Swapping residues in a nanobody against a Verrucomicrobiota methyltransferase domain

The starting design is a nanobody that sits against a loop and a neighbouring helix of a methyltransferase domain from Verrucomicrobiota. All structures and binding effects described here are computer predictions, with none measured experimentally.

Target sequence: MNRAYWDGVSKNYRGEVLSVYHHDHLHLVQNRIASAGKSQPAARAADLGCGVGHFTPALAKAFAHVDACDLSSNGVDATRQICSPFPNVTVHQLDLATDLVPFEPVDFALCVNVLIMPSLDERLRAWRAVTNQVASGGTLLLVVPSLESVQMELFRAVDAHIEDGQSCAEAQHHGHTQSATIKELQQGVHQLDGLPTKHYLRAELEDMLPAHEFDIQELLKIDYPAEPQASLAPSWDWLALAKRR

Starting nanobody: QVQLVESGGGVVQTGDSLMLSCTVSGHTSNIPATGWFRQTPRKQREFVAAISWETGNSIYGNSVKGRFTVSRDNAKNMVYLRMNSLKPEDTAVYFCAVLKYPGGSPFSPEGYAYWGQGTQVTVSS

Predicted starting complex, target first:
């Protein structure tokens, strides 16, 4: 999607339910950033779709230089502020799918909730842009929403409303958001806080990453604990750590 | 098919300016960007500059930043490389090419297709 879509995503990062940074209690992302930086003191990193910059300081501490980019001017401004103590960070406002990227491919790229736009054509262009920013022998740390997780949450919601005494029709209405078209559902696109969002099967990642010449090193869940006040956010995201051949 | 033809090369003195042109013809809808590369004997093609056709944003190789300017005229399907403050080290064959895909890597020659024949620039000391 366009700037309005990504402005909506940027505003939702302040909502703690959608923030990987706030809800990854095991620090799976931050620990992998730190580990990757220890082995290569001259390595360059990128924060592709940095949002408000939650992970950018961790990259700045771990790598010799960090290029952070986002389409949203609000996200770019926030990232510049949080990164003001770090002289090794350059922040760019750019659209990865259409703009010429002003920095060379990096040794380590972070990509959290970027490859989620509902349009297939835009999403495939973004996949190419993200994977092309990783140098040969470099590493991609990718985080995307899980389709399995959102389907499981849907089943739990309907079941909970039936247990509360609702009719099947009432439980289905209350447990399921009905804003997606059949075509969107067939592509794994579900609403996430009012934004149409591509969710991935594990098998999709196992197909897409090797097709872009990446060898998967890890593919695991980022589990989110149940929260009493939580919306219909997924109960886990996929974390993929992959090395470009 | 897209065809690219470079023109404007020649022999100039150190400190001179020169403007190269790249004429783009054929099926030109959906071209993401045009890039300029240069090559000396026994060396790989070096990235010089690139410009997006849609947005006009431009990027430059470190050795030419501040001296060279890339521009476009979409009405004429032309891309230009203005080279100022030329040095003997700028002596090379200059090529233009089309970036294959949106979001492709603009610095690598492998990301480009439809290479022109090249035009020689020689900068005398």
């Amino acid at each position: 999607m366009n700037r309005a879509y990504w402005d909506g995503v940027s505003k939702n990062y302040r909502g703690e339910v959608l923030s990987v940074y706030h809800h990854d209690h095991l620090h799976l992302v931050q620990n992998r950033i730190a580990s990757a930086g220890k082995s290569q003191p001259a390595a360059r990193a990128a924060d592709l779709g940095c949002g408000v910059g939650h992970f950018t300081p961790a990259l700045a501490k771990a790598f010799a230089h960090v290029d952070a980019c986002d389409l949203s001017s609000n996200g770019v401004d926030a990232t510049r502020q949080i990164c003001s103590p770090f002289p090794n960070v350059t922040v760019h406002q750019l659209d990865l799918a259409t703009d010429l990227v002003p920095f060379e491919p990096v040794d380590f790229a972070l990509c959290v909730n970027v490859l989620i736009m509902p349009s297939l054509d835009e999403r495939l262009r973004a996949w190419r842009a993200v994977t092309n920013q990783v140098a040969s022998g470099g590493t991609l740390l990718l985080v995307v929403p899980s389709l399995e997780s959102v389907q499981m949450e849907l089943f739990r919601a309907v079941d909970a409303h039936i247990e509360d005494g609702q009719s099947c029709a009432e439980a289905q209405h209350h447990g399921h958001t009905q804003s997606a078209t059949i075509k969107e559902l067939q592509q794994g696109v579900h609403q996430l806080d009012g934004l149409p969002t591509k969710h991935y099967l594990r098998a999709e990642l196992e197909d897409m990453l090797p097709a872009h010449e990446f060898d998967i090193q890890e593919l695991l869940k980022i589990d989110y604990p149940a929260e009493p006040q939580a919306s219909l956010a997924p109960s886990w995201d996929w974390l993929a750590l992959a090395k470009r051949r | 098919q897209v065809q690219l033809v470079e023109s404007g090369g020649g022999v100039v003195q150190t400190g001179d300016s020169l403007m190269l042109s790249c004429t783009v013809s054929g099926h030109t809808s959906n071209i993401p960007a045009t890039g300029w590369f240069r090559q000396t004997p026994r060396k790989q093609r070096e990235f010089v500059a690139a410009i997006s056709w849609e947005t006009g944003n431009s990027i430059y190789g470190n050795s030419v930043k501040g001296r060279f300017t890339v521009s476009r005229d979409n009405a004429k399907n032309m891309v230009y490389l203005r080279m100022n403050s030329l040095k003997p080290e700028d002596t090379a064959v200059y090529f233009c090419a089309v970036l294959k895909y949106p979001g492709g890597s603009p610095f690598s020659p492998e990301g480009y297709a439809y290479w022109g024949q090249g035009t020689q620039v020689t900068v005398s000391s």

Residues are numbered sequentially along each chain, without an antibody numbering scheme. The target's L100 is surrounded by the binder's A33 in CDR1, S52 and I59 in CDR2, and P106 in CDR3, while binder N57 hydrogen-bonds to its backbone. Further along that target loop, P102 meets binder I59 and F107, and F107 also covers target F103 and E104. On the helix, target R128 and R125 support binder Y101 and P102, respectively. Each variant is compared with the parent, the best design so far, and swaps are always in the binder.

The first variant changes CDR3: L to V at position 99, P to R at 102 and G to T at 103. In the parent, L99 grazes target L100, P102 rests on target R125, and G103 lies loosely near target R128, A129 and N132. Computed binding goes down sharply, and no reliable pose emerges. An arginine beside the target's arginines could be repelled, and threonine may crowd the helix, but the effects cannot be separated.

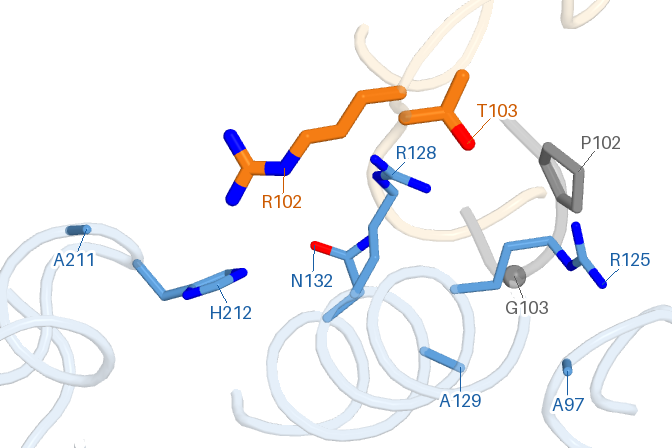
P to R at 102 and G to T at 103, overlaid on the parent's pose near target R125, R128 and A129, with old side chains gray, new ones orange and target residues blue. Dashes in these pictures mark polar contacts in a single prediction; the description keeps to bonds found in a majority of the models.

Next comes N to W at position 57, replacing the CDR2 asparagine that hydrogen-bonds to the backbone of target L100. The swap is predicted to be strongly deleterious, and the binder's placement becomes uncertain. The bulky indole probably cannot fit where the small amide reaches the backbone.

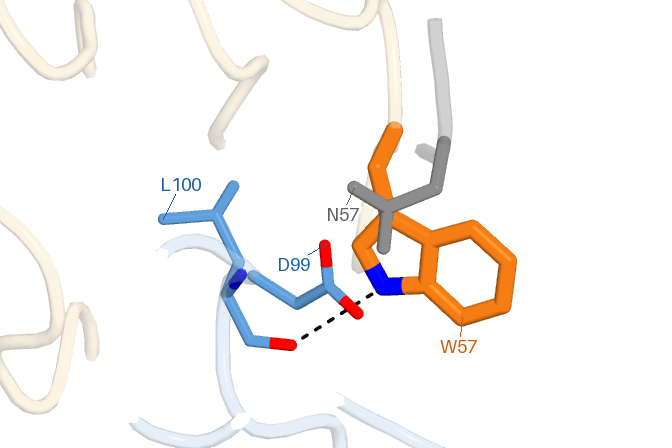
N to W at 57, with target D99 and L100.

Another variant pairs L to Y at position 99 with Y to L at 101. These CDR3 residues respectively skim target L100 and lean on target R128. The modelled interaction gets weaker, with no dependable pose. Leucine may be a poorer partner for arginine than tyrosine is, or the larger residue at 99 may disturb the loop.

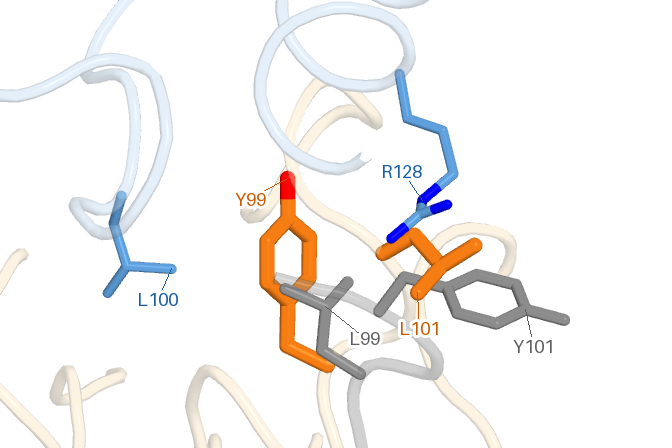
L to Y at 99 and Y to L at 101, with target L100 and R128.

I to L at position 51 alters a CDR2 residue that hardly reaches target L100. This variant comes out ahead in the prediction and becomes the parent. Leucine makes just as little contact, but binder E54 gains a salt bridge to target R125, and the backbones of binder P102 and G103 gain hydrogen bonds to target R128 and A129, respectively. The benefit seems indirect, perhaps through a shift in how the loops sit.

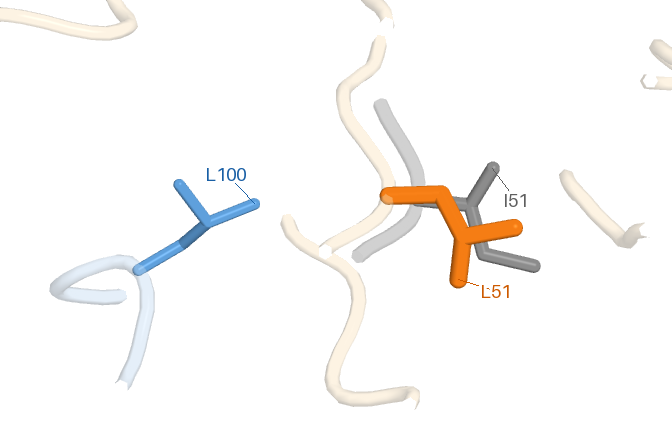
I to L at 51, with target L100.

A to I at position 50 is combined with N to V at 57, both in CDR2. A50 just brushes target L100, while N57 packs against it and bonds to its backbone. Computed binding drops steeply, and the model finds no convincing pose. Valine's side chain cannot hydrogen-bond, a plausible cause, although isoleucine could also crowd the target leucine.

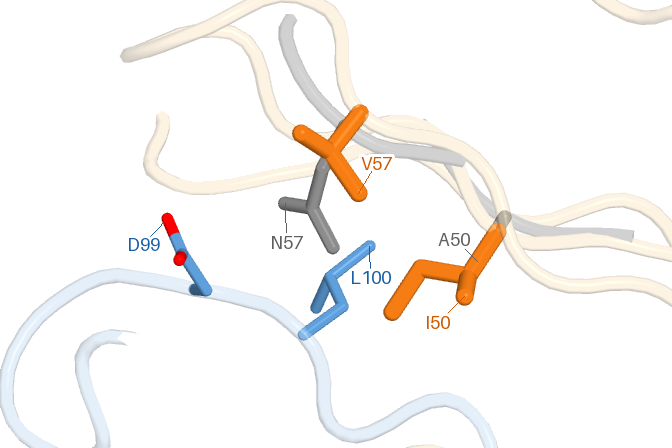
A to I at 50 and N to V at 57, overlaid on the parent's pose beside target D99 and L100.

E to F at position 54 replaces the CDR2 glutamate paired with target R125. The variant comes out behind in the prediction. Phenylalanine only grazes target T98, and the hydrogen bonds from binder N57 to target L100, P102 to R128 and G103 to A129 disappear. In this parent, the salt bridge may help hold both loops in place.

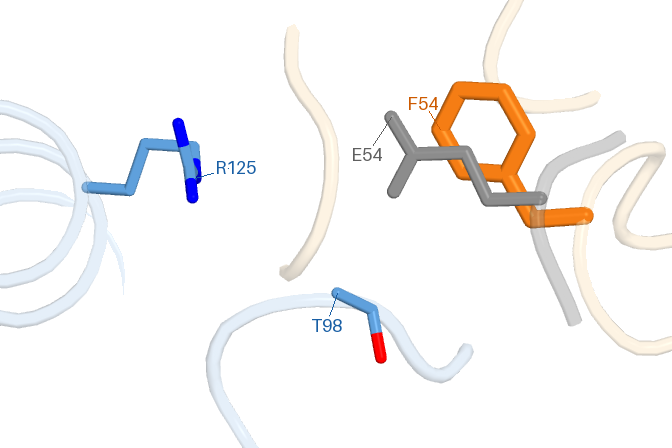
E to F at 54, with target T98 and R125.

The next swaps are A to Y at position 50, S to Y at 52 and G to Q at 103. A50 lies at the edge of target L100, S52 packs against it, and the G103 backbone bonds to target A129 and N132. The modelled interaction gets much weaker, with no trustworthy pose. Each swap enlarges a small residue near the target, so crowding is likely, though its source is unresolved.

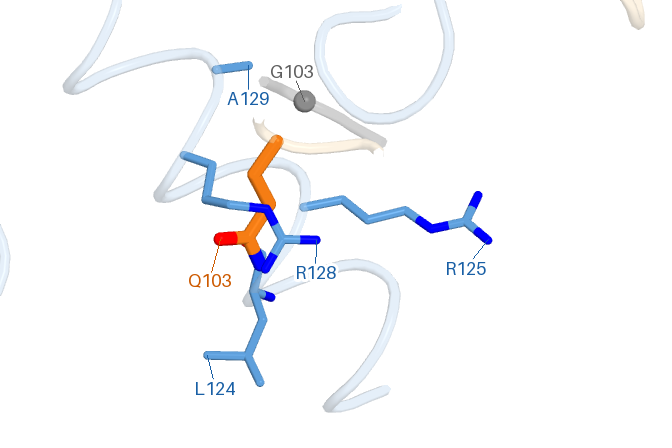
G to Q at 103, overlaid on the parent's pose near target R125, R128 and A129.

In CDR3, S to D at position 105 accompanies P to L at 106. S105 rests against target N132, and P106 lightly touches target L100 and V101. The pair is predicted to be highly deleterious, and the pose is unreliable. Losing proline may loosen the loop, or aspartate may be costly to bury.

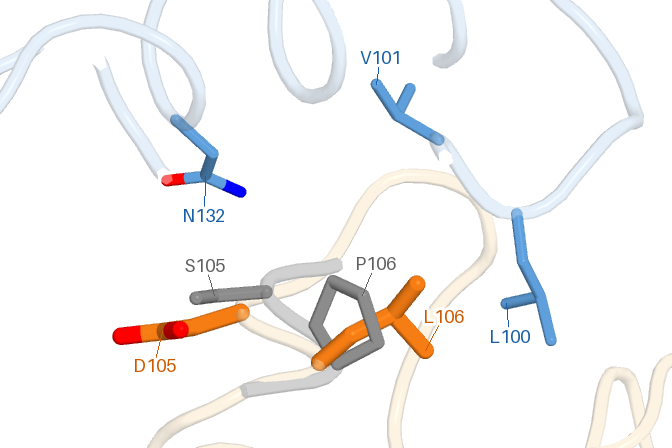
S to D at 105 and P to L at 106, with target L100, V101 and N132.

T to S at position 55 comes with S to P at 105. T55, in CDR2, packs against target T98 and hydrogen-bonds to target D99, while S105 touches target N132. Computed binding goes up, and both swaps are carried forward. The new residues keep those contacts, and binder S52 gains a hydrogen bond to the target's T98 backbone. Serine may let CDR2 settle closer, or proline may stiffen CDR3.

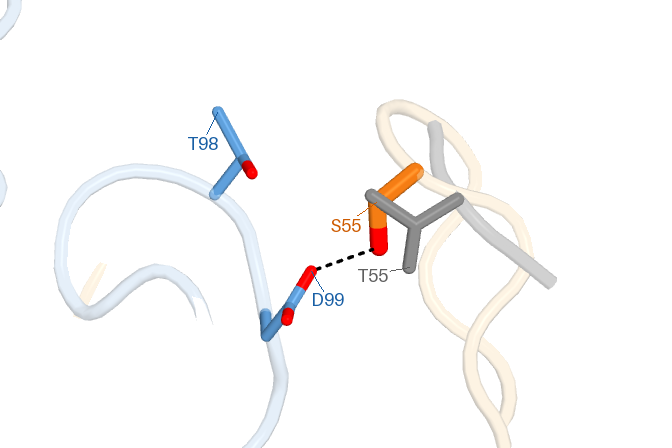
T to S at 55, with target T98 and D99.

The following variant has N to S at position 57, P to A at 102 and P to R at 105. N57 contacts target D99 and L100, P102 contacts target R125 and R128, and P105 lies against target N132. The modelled interaction gets weaker. S57 keeps the backbone hydrogen bond but stops packing against target L100, as does binder A33, while A102 preserves the proline's contacts. R105 bonds to target N132 but approaches target R244. Repulsion there, or poorer cover of the leucine, may outweigh the contacts gained.

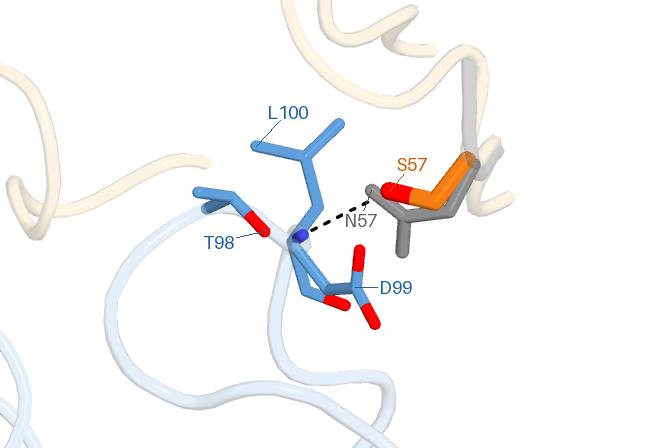
N to S at 57, with target T98, D99 and L100.

P to F at position 32 is tested with G to L at 104. P32, in CDR1, has no steady contact, and G104, in CDR3, scarcely meets target N132. The pair is predicted to be beneficial and enters the parent. F32 now packs against target T98 and L104 against target N132, so either may fill unused space. Contacts shift elsewhere too: binder A50 replaces A33 against target L100, and binder E54 loses its salt bridge to target R125.

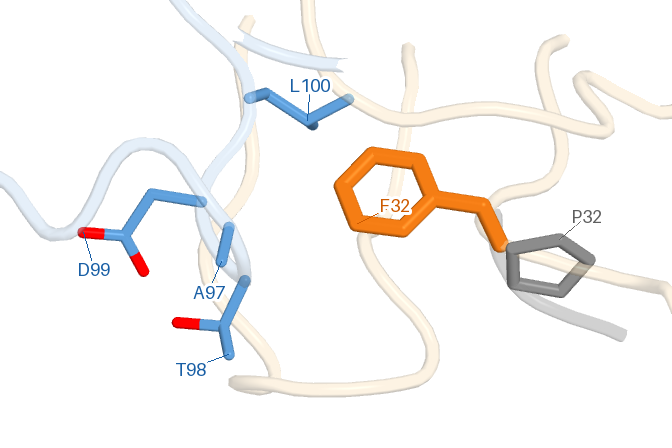
P to F at 32, with target A97, T98, D99 and L100.

E to F at position 54 returns, alongside Y to E at 101 and P to A at 102. E54 now rests on target T98, Y101 on target R128, and P102 on target A97, R125 and A129, with a backbone bond to N132. Computed binding goes up, making this the parent. F54 packs against target T98 and R125. E101 forms a salt bridge with target R128 and a hydrogen bond to N132, and A102 bonds backbone to backbone with target A129. The new charge pair is a likely contributor, though no swap is isolated. Phenylalanine may be acceptable this time because E54 has no salt bridge left to lose.

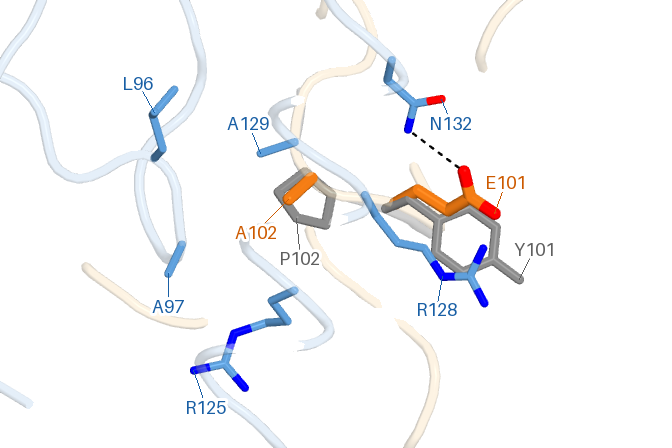
Y to E at 101 and P to A at 102, with target R125, R128, A129 and N132.

S to I at position 52 is paired with P to A at 105. S52 hydrogen-bonds to the target's T98 backbone, and the binder's P105 now touches the target's own P105. The variant falls far behind in the prediction and has no reliable pose. Isoleucine removes a hydroxyl and adds bulk beside the target backbone, a likely problem, although alanine may also relax CDR3.

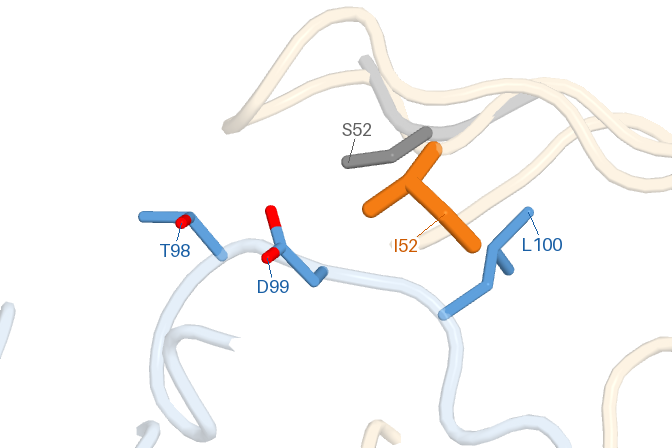
S to I at 52, overlaid on the parent's pose beside target T98, D99 and L100.

S to I at position 58 comes with G to E at 103. S58, in CDR2, barely reaches target L100, and the G103 backbone bonds to target Q133. Computed binding goes down a long way. I58 makes no steady contact, the backbone at 103 bonds to target N132 instead, and binder E101 loses its packing against target R128 and its bond to N132. A side chain at 103 may displace CDR3 on the helix.

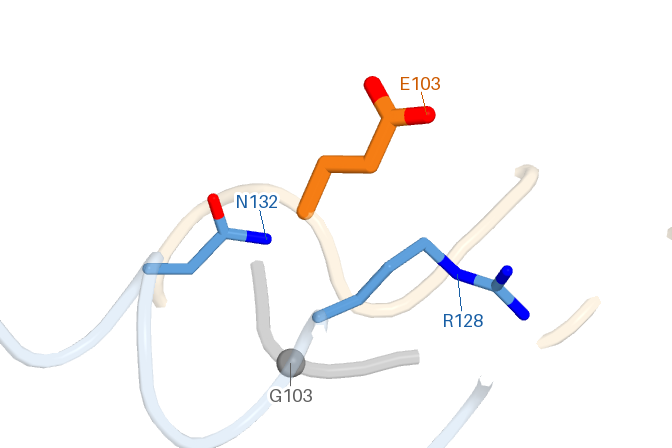
G to E at 103, with the parent overlaid on the variant's pose near target R128 and N132.

S to E at position 55 replaces a serine that hydrogen-bonds to target D99 and the T98 backbone. The swap is predicted to be roughly neutral, and the parent stays. Glutamate makes no steady contact, and binder I59, P106 and F107 lose some packing. However, binder F32 and A33 gain contact with target L100, and the N57 backbone bonds to target D99, which may compensate.

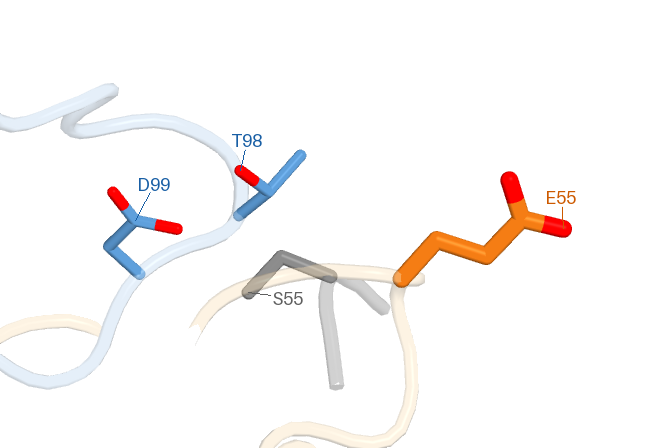
S to E at 55, with target T98 and D99.

N to E at position 30 joins P to N at 105 and F to P at 107. N30, in CDR1, has no steady contact, binder P105 touches target P105, and F107 covers target P102, F103 and E104. Computed binding is about unchanged, so the parent is retained. E30 stays clear of the target, N105 keeps the proline's contact, and P107 loses the aromatic ring's packing. The contacts do not explain why that loss costs so little.

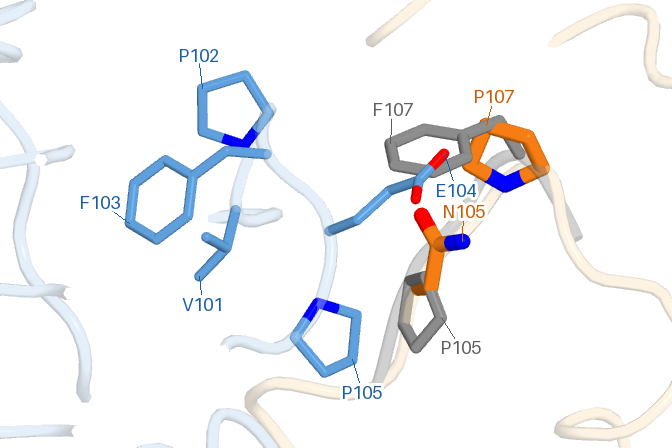
P to N at 105 and F to P at 107, with target P102, F103, E104 and P105.

The best design overall carries F32, L51, F54, S55, E101, A102, L104 and P105. It comes out far ahead of the start in the prediction, with a confidently modelled interface.

Final nanobody: QVQLVESGGGVVQTGDSLMLSCTVSGHTSNIFATGWFRQTPRKQREFVAALSWFSGNSIYGNSVKGRFTVSRDNAKNMVYLRMNSLKPEDTAVYFCAVLKEAGLPPFSPEGYAYWGQGTQVTVSS

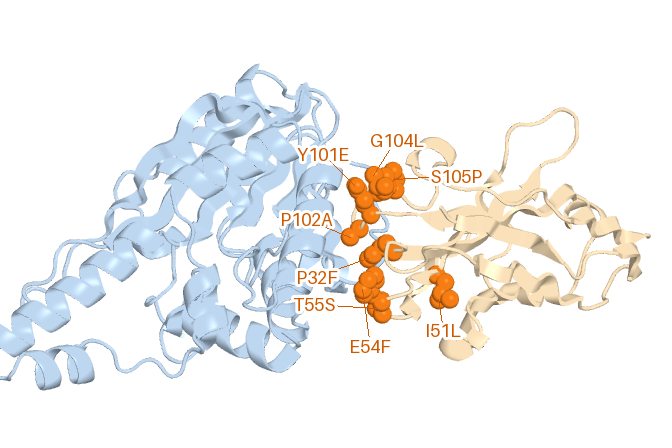
The final complex, with the target pale blue, the binder pale orange and side chains that differ from the start as orange spheres.

The predictions favor a binder that holds both the target's T98 to L100 stretch and its R125 to Q133 helix. On the loop, they favor small polar residues that reach the backbone, as binder S52 and N57 do. Binder A50, I59 and P106 provide nonpolar cover for target L100, and aromatic rings at 32 and 54 lie against target T98. On the helix, they favor glutamate at 101 facing target R128, alanine and glycine at 102 and 103 allowing close backbone bonds, and leucine at 104 against target N132. Most of these preferences come from combined swaps and remain tentative.

The predictions argue against bulky or nonpolar replacements at binder 52 and 57, larger residues at 50 and 103, and added positive charge near the target's arginines. Positions 55 and 107 appear more forgiving than their contacts suggest. At 54, the choice seems to depend on context: keep glutamate while it pairs with target R125, and consider an aromatic ring once that pairing is gone.